A surface that mixes greasy side chains with exposed backbone and charged groups poses a chemical problem: a binder must cover the nonpolar parts while giving the polar ones partners in place of water. The site studied here, on a MobA-like NTP transferase domain-containing protein from Cytobacillus, was such a surface, and the starting design was a helical minibinder of 78 residues. All structures and all effects on binding were computed predictions, not measurements.

Target sequence: MRNLSTNHHKRPIKAIILAAGLSTRMGRSKQLLPFKGVTMLHYVIEQVLKLHCKEVIAVIGHDAVTIMEEIKINDPSFSWAYNSDYANGQSSSLYKGLTQVAFPKEDALVFLGDTPFIEKETSEMIIQRGQQLARDKNHPISIRPSYDQTPGHPVYFANINNTMIQSIQQQSGKNFIQTIPYKEEIAVNDRGILLDIDTIKEYEKLK

Starting binder: MSEPERAAEAFEKFLGEHLKRFATRLMEAYREAPLGSEEGIAELEEAVRVTAKDTAEYLHDLIPLLEIGRAKEEAKRQ

Structure prediction before any mutation:
Amino acid sequence: MRNLSTNHHKRPIKAIILAAGLSTRMGRSKQLLPFKGVTMLHYVIEQVLKLHCKEVIAVIGHDAVTIMEEIKINDPSFSWAYNSDYANGQSSSLYKGLTQVAFPKEDALVFLGDTPFIEKETSEMIIQRGQQLARDKNHPISIRPSYDQTPGHPVYFANINNTMIQSIQQQSGKNFIQTIPYKEEIAVNDRGILLDIDTIKEYEKLK
Amino acid sequence: MSEPERAAEAFEKFLGEHLKRFATRLMEAYREAPLGSEEGIAELEEAVRVTAKDTAEYLHDLIPLLEIGRAKEEAKRQ
């Protein structure tokens, strides 16, 4: 009998959604802002689930109890991870997320929980290129899209060793990517890779 | 539900989901290891060591949730 697993990729991928941030809008955590009939983070999780990765893990911290109560995901490939160190910046959440990935046998695909506008096609393109490169190379790799020469998410990681993962906490997430020996940016026509919900103007347009 | 009870439930859910991922990772390593070789056994032992360290760090992250629940329990006993 065929396995009904959600993973459709030759190299298993764990998708990591970084959503531990402190930002609030209108008296609520940004993750819980209404968006397209659900909350913003709920919407992002559902879009990422459509990519059929082995697992989807959302890293939360600020307001985590309320977030877990309000966002119910009925998909066995989804789970939460807690980051108590969320106040020290996004690199702590990246660290917590990447420790869940069994490199080099699994790859990571990292999303931000406040960027709901990424087209599925963009994510699929990043996955396809990452799968190809990781098959051909055994050194650390990162691949991300760029729009108008500005890189965005999602970021595909392969072959990240334990030493590199441990180093994340001593640097920013941007600096971590710069340490990866093979970095590739793929030009896309998807401005959504750069659009987050941090501005009240962008949020109000999309209500 | 009280704030400490909600915190305790969150702690249990975070820990439970982590332990499921931990168990899955170890069982996959076990099934794939070439156990007839020293290299395969060493790879499995390293996977156990790394995963145990990651779990210990994760439990440390969960301490604030545990402490909220324990503080409320101690207050009830006074």

At the start, the binder's first helix set Phe14 against a largely nonpolar patch around target Met68, Trp80 and Tyr82, while binder Glu17 and Arg21 hydrogen-bonded to the backbone of a target strand. Binder Arg6, Glu28 and Glu32 formed salt bridges with target Glu69, Lys54 and Lys105, respectively. The second helix met target Tyr82, Ser84, Tyr95 and Lys96. Each step made one or two swaps in the best design so far, the incumbent, and was compared with it.

## Step 1: Glu17Gln and Tyr58Thr

Predicted affinity after Glu17Gln and Tyr58Thr stood above that of the starting design. On the first helix, binder Gln17 shed the glutamate's charge but kept its packing against target Ser79 and its hydrogen bond to the backbone of target Trp80. On the second, binder Tyr58 had lain against target Tyr82 and bonded to its backbone, whereas the smaller threonine hydrogen-bonded to target Lys96. Either the neutral amide or the new polar pairing could have helped, but their effects were not separated. Both swaps were carried forward.

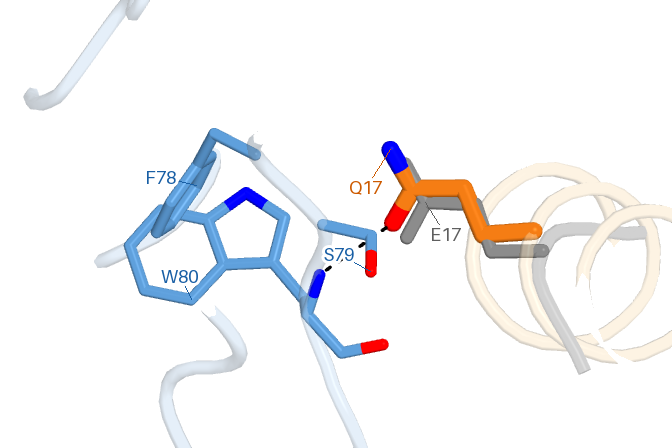
Glu17Gln beside target Phe78, Ser79 and Trp80, with the old side chain in gray, the new one in orange and target residues in blue. These views use one predicted model apiece and draw its polar contacts as dashes; only those that persist from model to model count as bonds in the text.

## Step 2: Asp61Ile

With Asp61Ile, the binder was predicted to hold the target far less tightly. Binder Asp61, on the second helix, had rested against target Ser84 and hydrogen-bonded to it. The variant could not be placed reliably on the target, so its contacts were unknown. An isoleucine side chain cannot accept a hydrogen bond, which probably made it a poor match for this polar spot. The incumbent was retained.

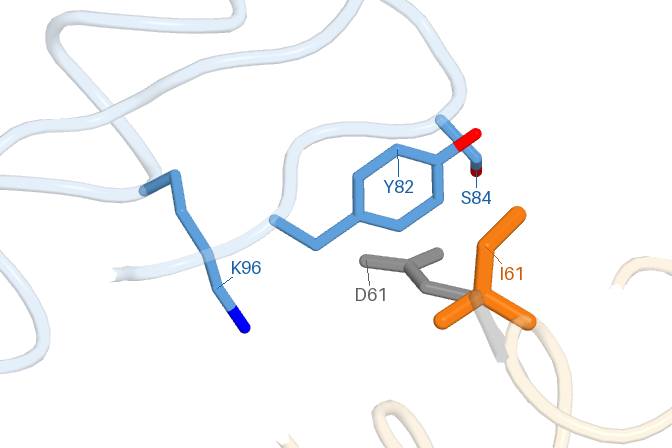
Asp61Ile laid onto the earlier design's pose, with target Tyr82, Ser84 and Lys96.

## Step 3: Phe14Trp

Our calculations indicated that Phe14Trp strongly disfavored complex formation. Binder Phe14 had nestled among target Ile60, Ala64, Met68, Trp80, Ala81 and Tyr82, and no trustworthy arrangement of the complex emerged with tryptophan there. The larger indole ring may have exceeded the space available. The swap was dropped.

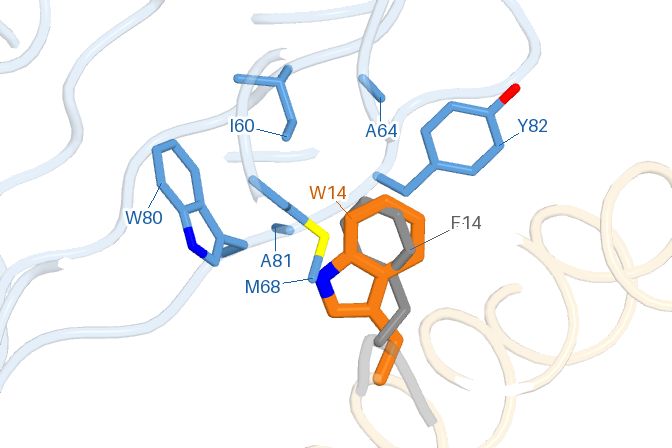
Phe14Trp among target Ile60, Ala64, Met68, Trp80, Ala81 and Tyr82.

## Step 4: Glu28Asp

Glu28Asp made the binder engage the target about as well as before in the prediction. Like the glutamate, binder Asp28 on the first helix formed a salt bridge with target Lys54 while lying near the similarly charged target Glu106. Shortening the side chain thus preserved the attraction and the likely repulsion alike. The incumbent kept Glu28.

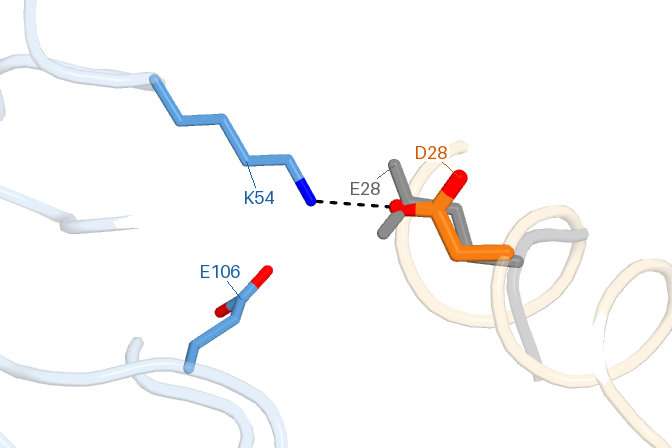
Glu28Asp with target Lys54 and Glu106.

## Step 5: Phe14Leu

Grafting Phe14Leu onto the incumbent improved its predicted grip on the target. Binder Leu14 no longer reached target Ile60 or Ala64, but it still packed against target Met68, Trp80, Ala81 and Tyr82, and binder Ala10 gained contact with target Met68. A somewhat smaller, more flexible hydrophobic group may have let the first helix settle more comfortably on the patch. Leu14 was carried forward.

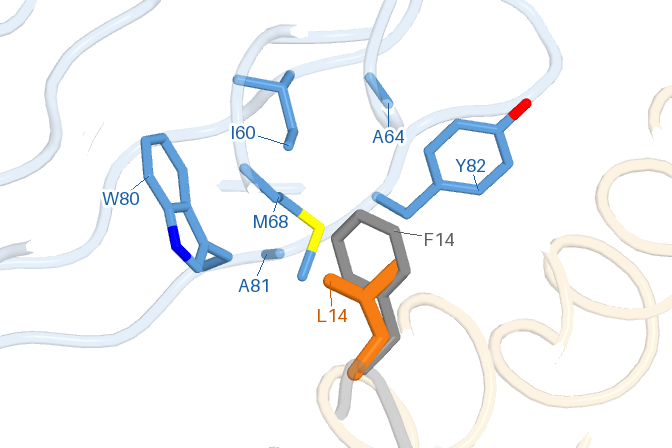
Phe14Leu among target Ile60, Ala64, Met68, Trp80, Ala81 and Tyr82.

## Step 6: Lys13Tyr

Computed affinity after Lys13Tyr fell far below that of the incumbent. Binder Lys13, on the first helix, had leaned on target Met68 near the positive charge of target Lys72. Tyrosine removed that pairing of like charges and packed against target Trp80 as well as Met68. However, binder Gln17 and Arg21 lost their hydrogen bonds to the backbone of target Trp80, and binder Ala10 lost its packing against target Val65. The ring seemed to win its place at the expense of the surrounding interface, and it was not kept.

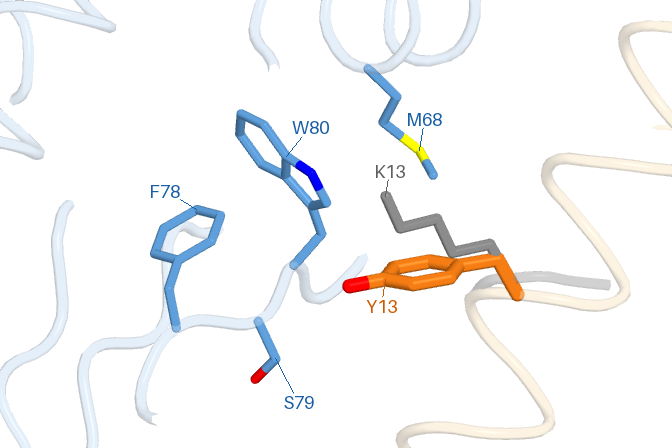
Lys13Tyr with target Met68, Phe78, Ser79 and Trp80.

## Step 7: Arg21Tyr

With Arg21Tyr, the modelled binder appeared to bind much less tightly. Binder Arg21 had lain against target Ile57 while hydrogen-bonding to target Ser79, Gln100 and the backbone of Trp80. The tyrosine variant had no dependable binding position. A rigid ring bearing one hydroxyl probably could not replace a long, flexible side chain that donates hydrogen bonds in several directions. Arg21 stayed in the incumbent.

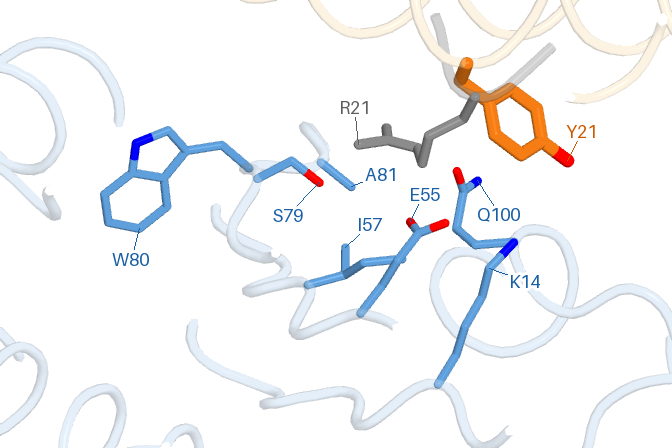
Arg21Tyr with target residues including Ile57, Ser79, Trp80 and Gln100.

## Step 8: Glu46Asp and Asp54Lys

Our calculations indicated that Glu46Asp and Asp54Lys, both on the second helix, together disfavored complex formation. Binder Glu46 had only grazed target Asn162, and the aspartate made no lasting contact. Binder Asp54 had hydrogen-bonded to target Thr99 and Gln100, whereas the lysine merely brushed target Tyr95 and Thr99. Hydrogen bonds from binder Lys53 to target Gln166 and from binder Thr58 to target Lys96 also disappeared, although binder Arg21 gained packing against target Glu55. Charge reversal near target Lys96 was a plausible cause, but neither swap was tested alone. Both were dropped.

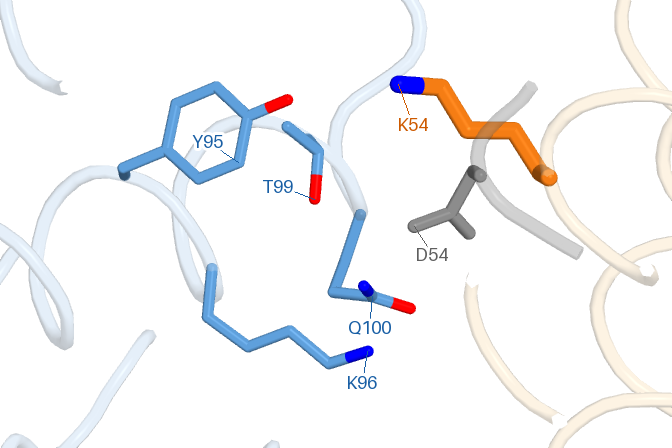
Asp54Lys with target Tyr95, Lys96, Thr99 and Gln100.

## Step 9: Leu14Val and Arg49Lys

Leu14Val and Arg49Lys made the design a much worse predicted binder. Binder Val14 kept contact with target Met68 but fell short of target Trp80, Ala81 and Tyr82. On the second helix, binder Lys49 lost the arginine's faint contact with target Asn162.

Elsewhere, binder Arg21 and Arg25 lost their hydrogen bonds to the backbone of target Trp80 and Thr99, respectively, and binder Glu32 lost its salt bridge with target Lys105. Binder Lys13 now lay against target Trp80 and binder Arg21 against target Glu55, while binder Arg25 approached the like charge of target Lys14. Valine was probably too short to seat the helix on the patch, though a contribution from Arg49Lys could not be excluded. Neither swap was kept.

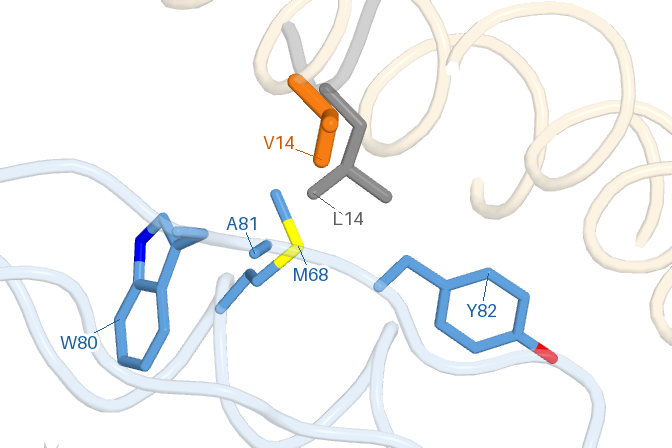
Leu14Val with target Met68, Trp80, Ala81 and Tyr82.

## Step 10: Ala7Ser

Introducing Ala7Ser into the incumbent left its computed grip essentially unchanged. Alanine and serine at this first-helix position each only skimmed target Val65, and the added hydroxyl found no partner on the target. The incumbent kept Ala7.

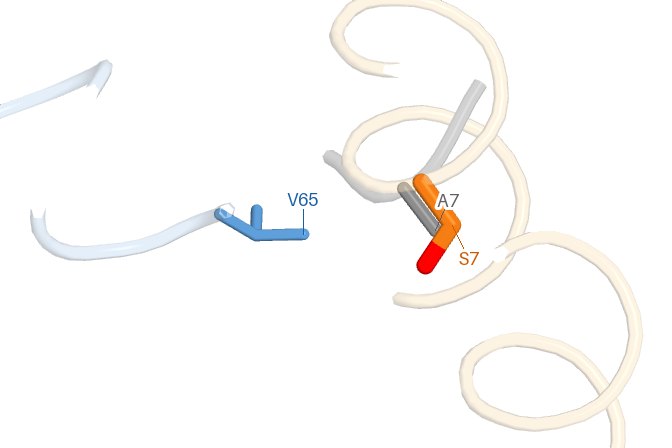
Ala7Ser beside target Val65.

## Step 11: Pro64Lys

Predicted affinity after Pro64Lys rose above that of the incumbent. Binder Pro64, in the second helix, had made no persistent contact, whereas the lysine lay against target Ser84. Binder Asp61 gained packing against target Tyr82, and binder Arg25 gained a hydrogen bond to the backbone of target Val101, while binder Asp54 lost its bond to target Thr99. Proline lacks the amide hydrogen that helical hydrogen bonding requires, so the benefit may have come from a more regular helix as well as from the new contact. Lys64 was carried forward.

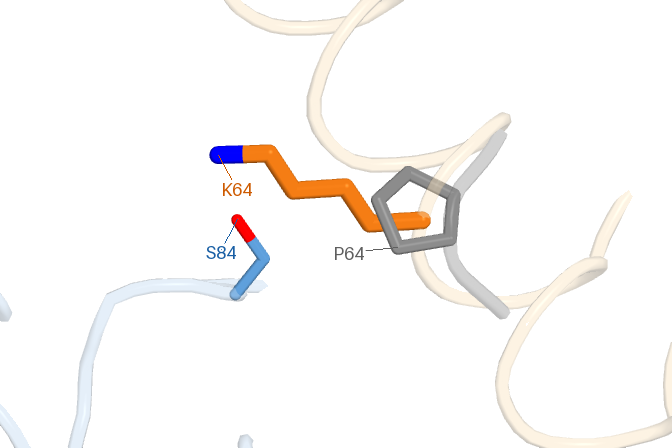
Pro64Lys beside target Ser84.

## Step 12: Ser2Thr

With Ser2Thr, the binder was predicted to bind about as tightly as before. The position lay in a loop at the binder's amino terminus, where neither serine nor threonine engaged the target consistently. The swap was not adopted.

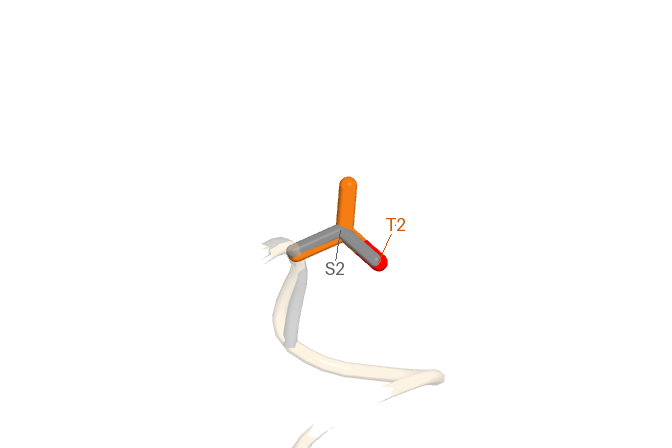
Ser2Thr, with no target residue close enough to be drawn.

## Step 13: Ser2Thr and Pro34Asp

Our calculations indicated that Ser2Thr combined with Pro34Asp was roughly neutral toward complex formation. Both positions lay in binder loops and lacked stable contact with the target before and after the swaps. The incumbent was retained.

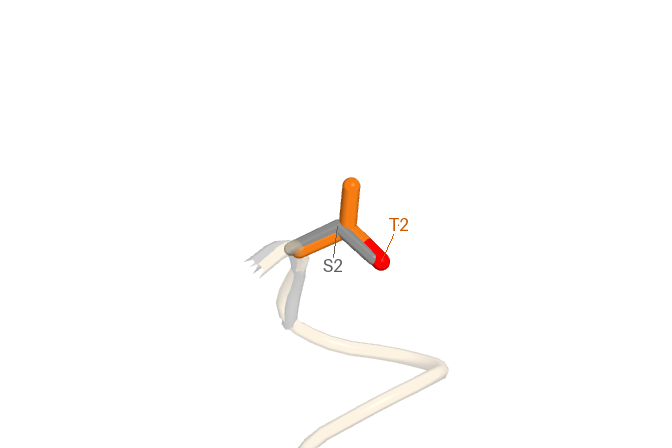
Ser2Thr in the paired variant, with no target residue near enough to show.

## Step 14: Pro34Asp

Pro34Asp alone made no appreciable difference to predicted binding. Neither proline nor aspartate held on to the target from this loop. The contrast with binder position 64 suggested that the value of replacing a proline depended on its setting, there a helix beside the target and here a loop outside the interface. The incumbent kept Pro34.

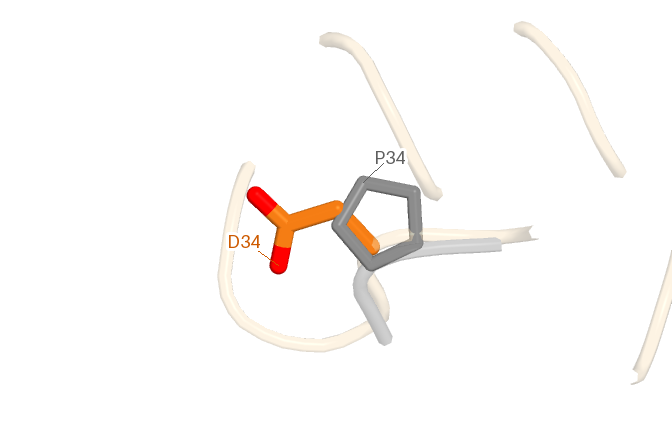
Pro34Asp, with no target residue within drawing distance.

## Step 15: Gln17Arg and Leu65Gln

Grafting Gln17Arg and Leu65Gln onto the incumbent greatly loosened its predicted grip. Binder Gln17 had rested on target Ser79 and bonded to the backbone of target Trp80, while binder Leu65, on the second helix, had covered target Val65 and Tyr82. The variant's placement was too uncertain to assign contacts. Arginine may have fitted poorly against the strand, or glutamine may have been too polar for the leucine's nonpolar neighbors, and the step could not distinguish these causes. Both swaps were dropped.

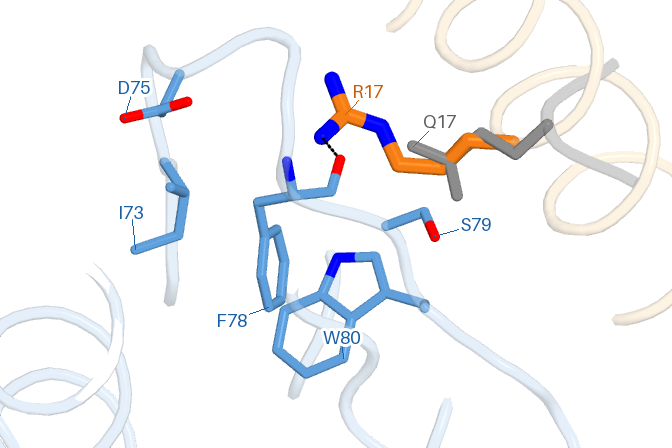
Gln17Arg with target Ile73, Asp75, Phe78, Ser79 and Trp80.

## Step 16: Ala10Phe

Modelled affinity after Ala10Phe stood far below that of the incumbent. Binder Ala10, on the first helix, had touched target Met68, and the phenylalanine spread across target Val65, Met68 and Glu69. Meanwhile, binder Arg6 lost its hydrogen bond to target Thr66, binder Lys13 left target Met68, and binder Leu14 left target Ala81. The added bulk probably displaced its neighbors along the helix. The swap was rejected.

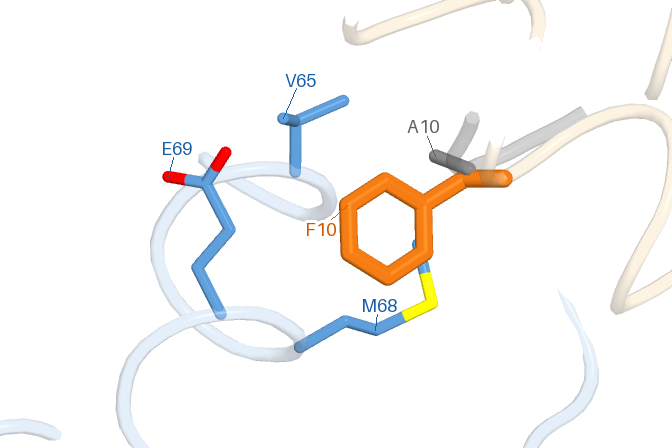
Ala10Phe with target Val65, Met68 and Glu69.

## The resulting design

The best design was the incumbent from step 11, which carried Phe14Leu, Glu17Gln, Tyr58Thr and Pro64Lys. Its interface was modelled with confidence, and it was predicted to bind far better than the start.

Final binder: MSEPERAAEAFEKLLGQHLKRFATRLMEAYREAPLGSEEGIAELEEAVRVTAKDTAETLHDLIKLLEIGRAKEEAKRQ

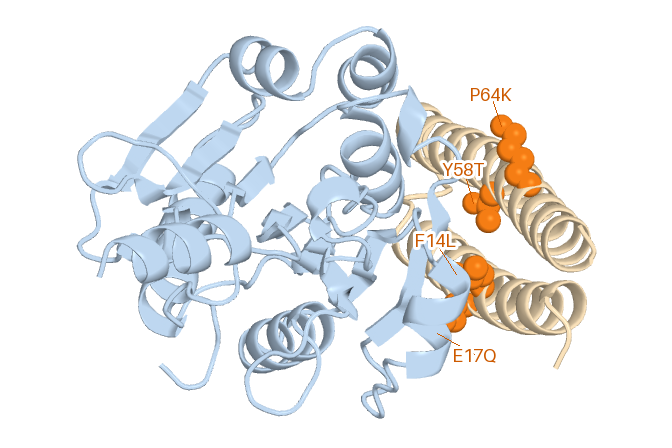
The whole final complex, with the target in pale blue, the binder in pale orange and side chains that differ from the start as orange spheres.

On the binder's first helix, the predictions favored a medium-sized hydrophobic residue at position 14, facing target Met68, Trp80, Ala81 and Tyr82. Leucine surpassed phenylalanine, whereas tryptophan fared badly, as did valine in a paired swap. They also favored a small residue at binder position 10, lysine over tyrosine at 13, and hydrogen-bond donors at 17 and 21, where glutamine and arginine met the backbone of target Trp80.

On the second helix, the favored design presented Asp54, Thr58 and Asp61 to the polar region around target Ser84, Lys96 and Gln100. It also had lysine in place of proline at binder position 64, and a nonpolar leucine at 65 against target Val65 and Tyr82. The evidence for binder positions 17, 54, 58 and 65 came only from paired swaps, and the changes tried at 2, 7, 28 and 34 mattered little. Overall, the predictions favored keeping the acidic groups near target Lys96 and avoiding aromatic rings at binder positions 10, 13 and 21, even where a ring added contacts of its own.